The target is an ABM domain-containing protein from Pseudomonadota.

Target sequence: MTAPITVIAQIKLAKGKTEKDLLTASDAFEVGFASKQPGILRRELVRKPDGTYLDVVKFRSANDMDVVIEKEKTSEICHAFFSVMDMTDEEFEVCQSLKTYE

Starting nanobody, numbered sequentially along the chain: QWQLVESGGGLVQAGGSLRLSCTASGFAVSIKIVGWYRQTAGNEREWVAFILIGGTTHYADSVKGRFTISRDNAKNTVYLQMNSLKPEDTAVYYCATLKQLPIFSLGYMTYWGQGTPVTVSS

Here is the predicted structure of the unmutated complex.
Amino acid sequence: MTAPITVIAQIKLAKGKTEKDLLTASDAFEVGFASKQPGILRRELVRKPDGTYLDVVKFRSANDMDVVIEKEKTSEICHAFFSVMDMTDEEFEVCQSLKTYE
Amino acid sequence: QWQLVESGGGLVQAGGSLRLSCTASGFAVSIKIVGWYRQTAGNEREWVAFILIGGTTHYADSVKGRFTISRDNAKNTVYLQMNSLKPEDTAVYYCATLKQLPIFSLGYMTYWGQGTPVTVSS
Repeated sequence: MTAPITVIAQIKLAKGKTEKDLLTASDAFEVGFASKQPGILRRELVRKPDGTYLDVVKFRSANDMDVVIEKEKTSEICHAFFSVMDMTDEEFEVCQSLKTYE
Repeated sequence: QWQLVESGGGLVQAGGSLRLSCTASGFAVSIKIVGWYRQTAGNEREWVAFILIGGTTHYADSVKGRFTISRDNAKNTVYLQMNSLKPEDTAVYYCATLKQLPIFSLGYMTYWGQGTPVTVSS
């Protein structure tokens, strides 16, 4: 509950969307939403060899992830980010964050 | 493969209680948002309760105060404790995994169980 977690979220582009669309939406999401959440410690958006993506997000705690999810419900910025994605597949893994080296 | 199996439904008198179980196989319930929905004959499914990754719970207004959702990670099971049951609670109850909090849209559900019927007699 109080320990940091790392969430690995799979992202597939919605039909007709490009990586440029994803990067544009991700920038808007970071500036307008994610950077304002004290419970989001780090985000890294990556492309996998198969052409799909991962958003790797470190949360301060699982409870902080819950708070972010609640705020996403009413955020137009979050909904715009989600709209570039195909939401029909298994999307995320929740991991305990054991060590972070910077 | 992934499976969700609901159990615990049955016939109960008004004012009574039932505990529904949703046991997952192929994945851990701790890494998914899990919810309960119900469906009456001739109607669309409606959400009942959710439990989020950190354990935060949400309830529909019609069941708030009477129903409790909980999670047992060791048994890979999500429960719905239903108290003070009313004939209006008669429905088939389904558990499902969610990609995000529902806005009462089935399009956000990824996987459903088979359902467990509950009948509340007056």

However plausible they look, the structures and binding effects described here are predictions, not measurements.

The first variant carries p.Ile31Val in CDR1, where Ile31 rests against the target's Val94. With this mutation, the binder is predicted to bind about as strongly as before. Valine keeps the Val94 contact, so the missing methyl group appears dispensable. The starting design remains the running best.

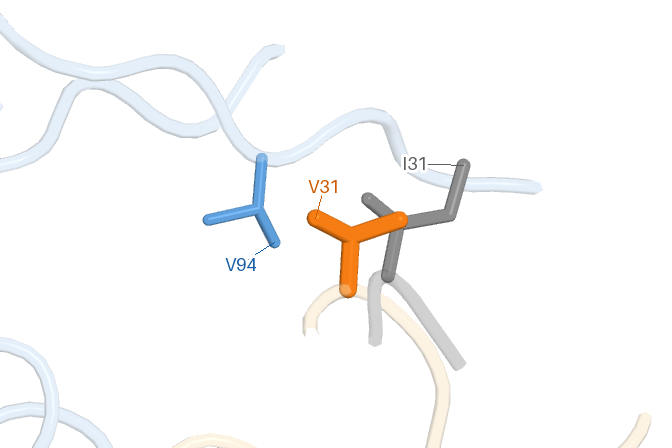
The p.Ile31Val site beside target Val94, with the old side chain in gray, the new one in orange and the target residue in blue. Only one of the repeated predictions is pictured each time, with dashes for its possible hydrogen bonds; the text follows the consensus of the predictions, so the two can differ.

In CDR2, p.Gly55Asn replaces a glycine whose backbone hydrogen-bonds to Asp66 on a target helix. Next to the running best, this variant is modelled to bind about equally well, and it is not kept. The backbone bond survives, which suggests that the side chain fits but adds little.

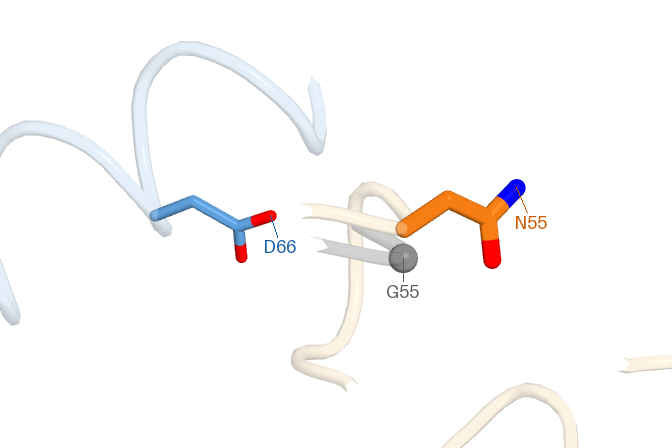
The p.Gly55Asn site with target Asp66.

The pair p.Leu52Tyr and p.Gly54Arg alters CDR2, where Leu52 packs against target Asp66 and the Gly54 backbone hydrogen-bonds to it. Carrying both, the binder forms a far weaker predicted interaction than the running best. No reliable binding pose emerges. Either larger side chain could crowd the helix, but their effects cannot be separated here.

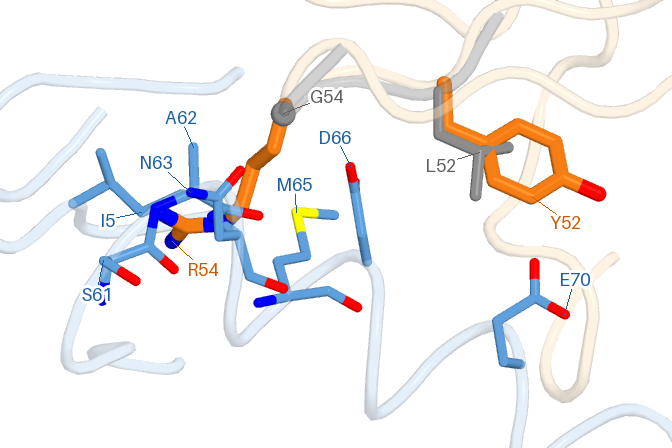
Mutations p.Leu52Tyr and p.Gly54Arg laid onto the earlier pose, near target Ala62, Met65, Asp66 and Glu70.

The next variant combines p.Ile53Val with p.Lys99Ile. Ile53 in CDR2 touches target Met65, Phe92 and Val94 and bonds to Asp66 through its backbone, while Lys99 in CDR3 makes a salt bridge with target Glu91. If both mutations are applied, binding is expected to go down. The complex cannot be placed with confidence, but reduced hydrophobic packing and the loss of the positive charge are both possible causes.

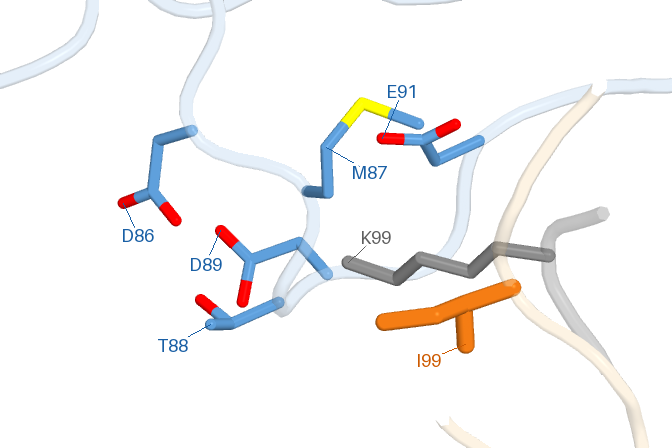
Mutation p.Lys99Ile laid onto the earlier pose, near target Met87, Thr88, Asp89 and Glu91.

Mutation p.His58Asn changes a CDR2 histidine that hydrogen-bonds to target Glu70. The predicted affinity is an improvement over the running best. Asn58 bonds to Glu70 and also to target Lys73, probably because its amide can donate a hydrogen bond to the carboxylate while accepting one from the lysine. This variant becomes the running best.

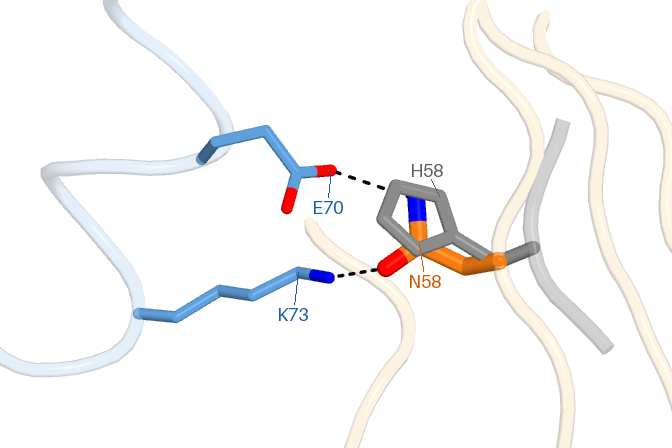
The p.His58Asn site with target Glu70 and Lys73.

On that background, p.Leu52Phe replaces a leucine now lying against target Asp66, Ile69 and Glu70. I'd call it a loser for predicted binding, by a wide margin. The model finds no dependable pose, perhaps because a rigid aromatic ring cannot fit where leucine meets the helix.

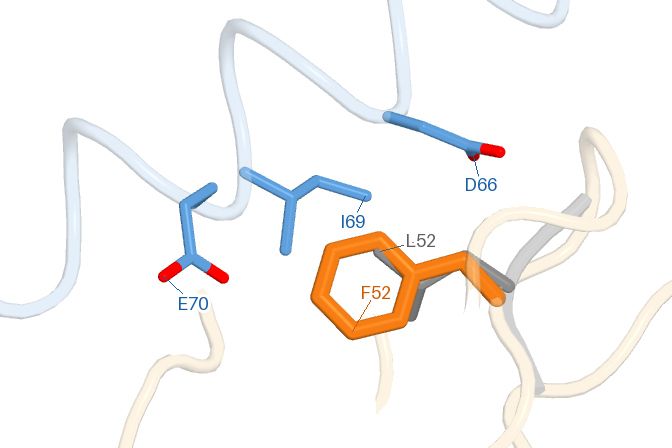
The p.Leu52Phe site with target Asp66, Ile69 and Glu70.

Another variant shortens the same leucine with p.Leu52Ala and adds p.Ile103Pro at a CDR3 position that has no consistent target contact. Edited this way, the binder is predicted to bind far less strongly. Its placement is uncertain. Alanine may give up the packing on the helix, proline may distort CDR3, or both.

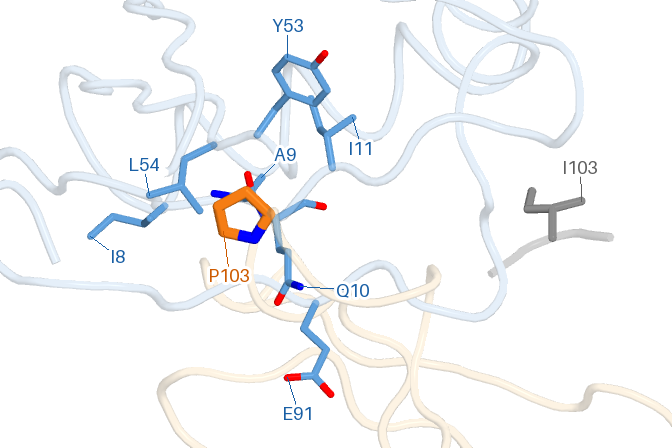
Mutation p.Ile103Pro laid onto the earlier pose, with target residues including Ala9, Ile11, Tyr53 and Glu91.

Mutations p.Asn58Asp and p.Leu101Tyr come together, changing the asparagine that bonds to target Glu70 and Lys73 and a CDR3 leucine with no stable partner on the target. Next to the running best, this variant is computed to bind worse. There is no trustworthy pose to inspect. Aspartate would put a negative charge beside Glu70 and remove the amide donor, although the bulkier tyrosine could also be responsible.

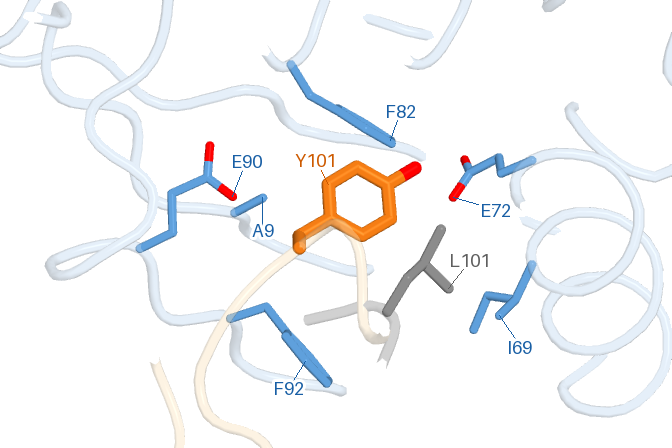
Mutation p.Leu101Tyr laid onto the earlier pose, near target Ile69, Phe82, Glu90 and Phe92.

In CDR3, p.Leu98Asp replaces a leucine that only grazes target Phe92. Carrying it, the binder forms a weaker predicted interaction than the running best. Asp98 makes no lasting target contact, though the binder's Ile53 picks up packing on Phe92. These small shifts do not explain the decline well. The added charge may be unfavorable near a target segment that includes Glu90 and Glu91.

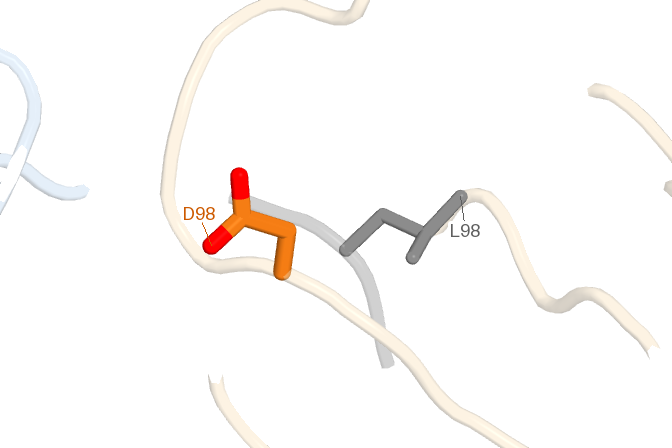
The p.Leu98Asp site, with no target residue close enough to be drawn.

The pair p.Ile53Val and p.Gly54Pro changes neighbors whose backbones bond to target Asp66, with Ile53 also contacting target Met65 and Val94. If both are applied, predicted binding goes down sharply. No convincing complex is modelled. Proline lacks a backbone NH and restricts the turn, so it may disrupt the hold on Asp66, while valine may cost some packing.

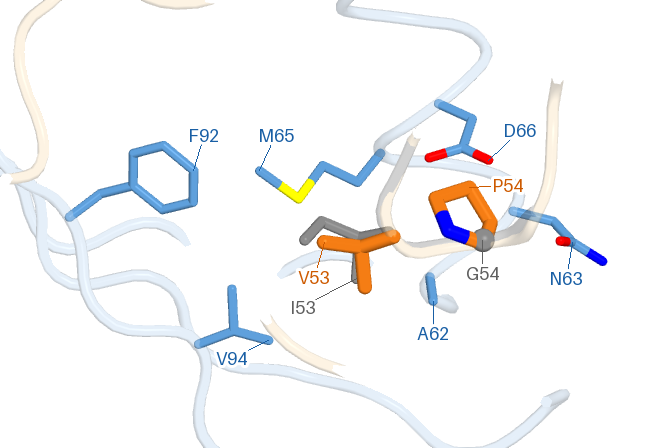
Mutations p.Ile53Val and p.Gly54Pro laid onto the earlier pose, near target Ala62, Met65, Asp66 and Val94.

Mutation p.Leu52Ile moves the branch point of the side chain that sits against target Asp66, Ile69 and Glu70. The computed affinity shows a large decline from the running best. The binding pose is unresolved. Since an isomer fares badly, as phenylalanine does, this position seems to depend on leucine's shape and not just its hydrophobicity.

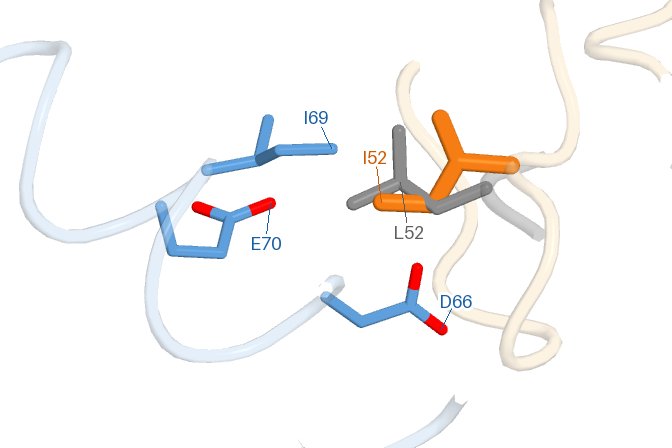
The p.Leu52Ile site with target Asp66, Ile69 and Glu70.

Next, p.Ile53Val appears alone, trimming the side chain that contacts target Met65 and Val94. I'd call this a predicted loss for binding. Val53 still touches Val94, but the Met65 contact and the backbone bond to target Asp66 are gone. Isoleucine's extra reach probably lets it span the target's helix and strand together.

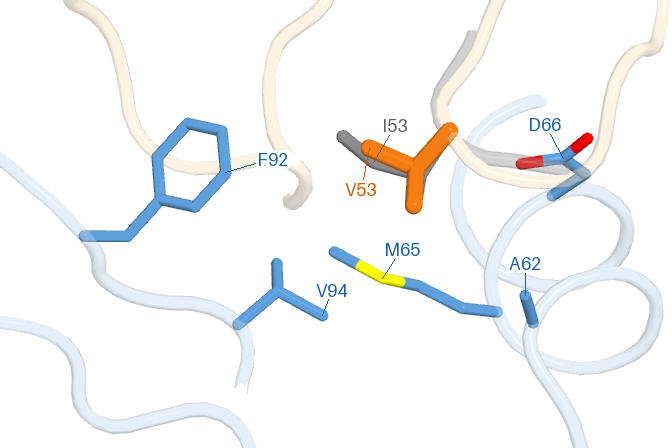
The p.Ile53Val site with target Ala62, Met65, Asp66, Phe92 and Val94.

At the same position between target Met65 and Val94, p.Ile53Trp introduces an indole ring. With this mutation, the binder is expected to bind far less strongly. No pose is well supported. The ring may be too large to let CDR2 stay seated on the helix.

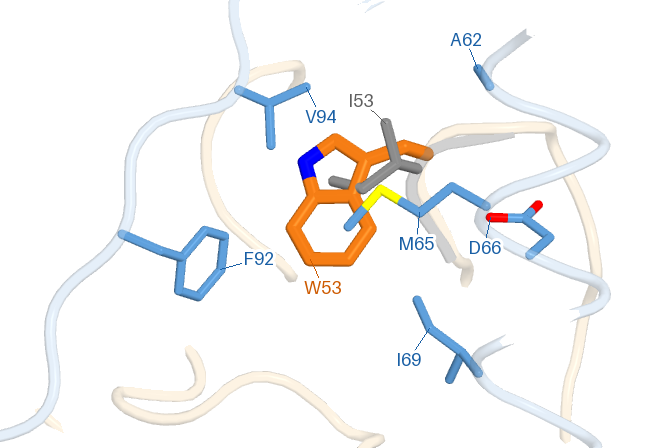
The p.Ile53Trp site with target Met65, Asp66, Ile69, Phe92 and Val94.

Back in CDR1, p.Ile31Leu changes a residue that only brushes target Phe92 and Val94 in the running best. Next to that design, this variant is predicted to bind far better. Leu31 packs against target Gln96, and the binder's Ile53 gains contact with target Ala62. Valine and isoleucine both branch next to the backbone, so leucine's more distant branch may be what reaches along the strand and helps CDR2 settle. The running best now carries p.Ile31Leu and p.His58Asn.

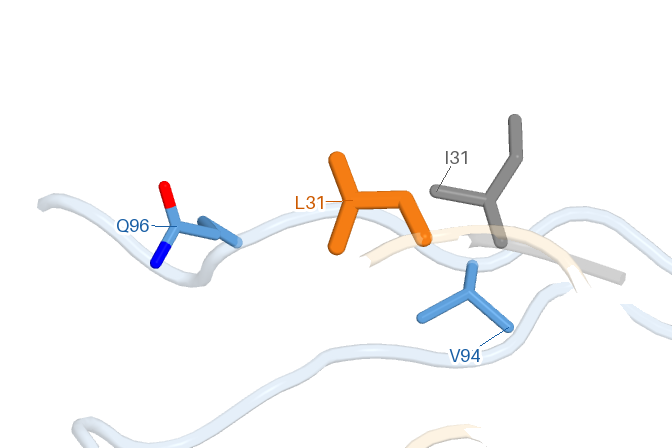
The p.Ile31Leu site with target Val94 and Gln96.

Mutation p.Gly54Asn adds a side chain where the binder's backbone bonds to target Asp66. Carrying it, the binder forms a far weaker modelled interaction than the running best. It cannot be positioned reliably. Unlike position 55, position 54 may leave no room for a side chain, or may need backbone angles that favor glycine.

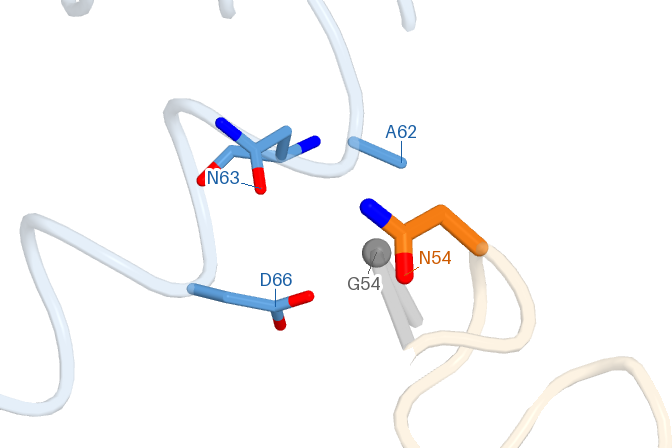
The p.Gly54Asn site with target Ala62, Asn63 and Asp66.

Mutation p.Ile53Tyr replaces the isoleucine now nestled against target Ala62, Met65 and Val94. If it is applied, binding is predicted to go down. Tyr53 keeps Met65, Val94 and the backbone bond to target Asp66, and trades Ala62 for Ile69. Elsewhere, the binder's Ile33 and Lys99 lose their packing on target Phe92 and Glu91, respectively, and its Gln100 loses a bond to the backbone of target Met87. The ring seems to fit only by disturbing the rest of the interface.

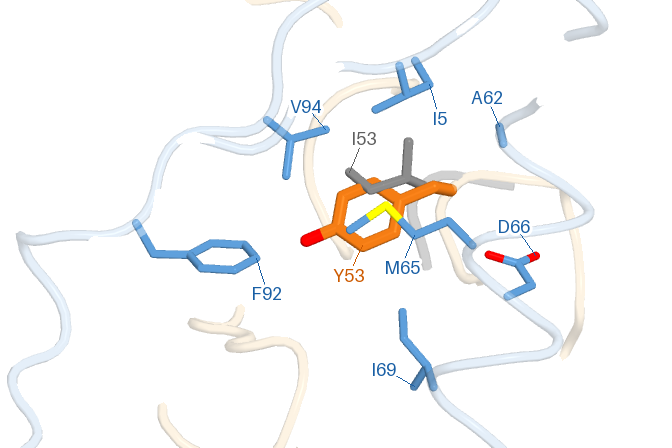
The p.Ile53Tyr site with target Ala62, Met65, Asp66, Ile69 and Val94.

In CDR3, p.Gln100Gly is paired with p.Tyr108Asn. Gln100 hydrogen-bonds to the backbone of target Met87 and Thr88 and leans on Glu90, while Tyr108 rests on Thr88. The predicted affinity is an improvement over the running best. Gly100 only skims target Glu90, Glu91 and Phe92, and Asn108 bonds to the Thr88 backbone. The binder's Lys99 gains a backbone-to-backbone bond with Phe92, and its Leu101 gains packing on target Phe82 and a backbone bond to Glu90. In exchange, binder Ile33 leaves Phe92, and binder Ile103 leaves target Glu72 and Phe82. The smaller residues may let CDR3 lie closer along the target strand, though neither mutation can be credited alone. Both are kept.

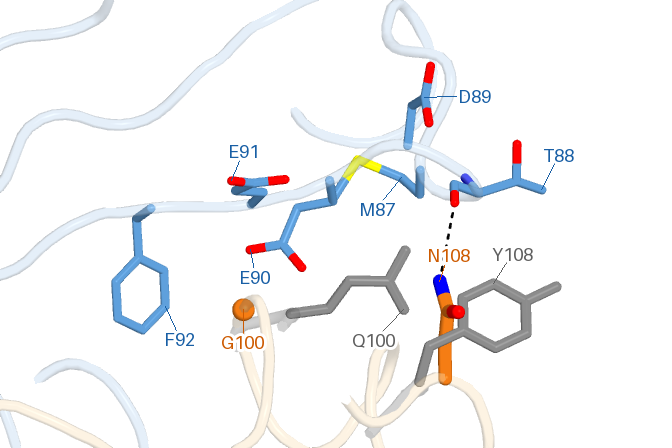
The p.Gln100Gly and p.Tyr108Asn sites with target Met87 through Phe92.

The best design overall carries p.Ile31Leu, p.His58Asn, p.Gln100Gly and p.Tyr108Asn, and is predicted to bind far better than the starting nanobody.

Final sequence: QWQLVESGGGLVQAGGSLRLSCTASGFAVSLKIVGWYRQTAGNEREWVAFILIGGTTNYADSVKGRFTISRDNAKNTVYLQMNSLKPEDTAVYYCATLKGLPIFSLGNMTYWGQGTPVTVSS

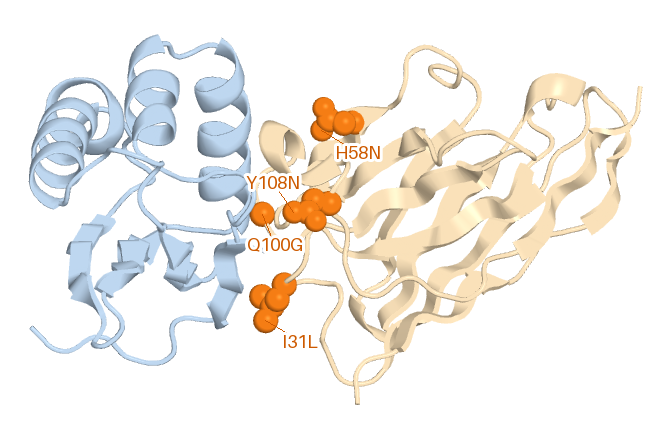
The whole final complex, with the target in pale blue, the binder in pale orange and the side chains that differ from the start as orange spheres.

The predictions favor a binder that holds target Asp66 with the backbone of CDR2 residues 53 to 56 and the side chain of Thr56. Around that anchor they favor closely fitted aliphatic residues: Leu52 against target Asp66 and Ile69, Ile53 against target Ala62, Met65 and Val94, and Leu31 against target Val94 and Gln96. Binder position 54 does best as glycine, position 55 tolerates asparagine, and position 58 suits a neutral amide near target Glu70 and Lys73.

In CDR3, the favored arrangement has Gly100 and Asn108 together, with the Lys99 backbone paired to target Phe92. Hydrophobic Leu101 covers target Ile69, Phe82 and Phe92, and Phe104 covers target Phe82 and Met87. The binder's polar Ser105 and Asn108 bond to target Glu90 and the Thr88 backbone, respectively.

The predictions argue against phenylalanine or isoleucine at binder position 52, valine or large aromatic rings at 53, a side chain at 54 and aspartate at 98. Aspartate at 58, isoleucine at 99, tyrosine at 101 and proline at 103 also warrant caution, though each is seen only alongside another mutation.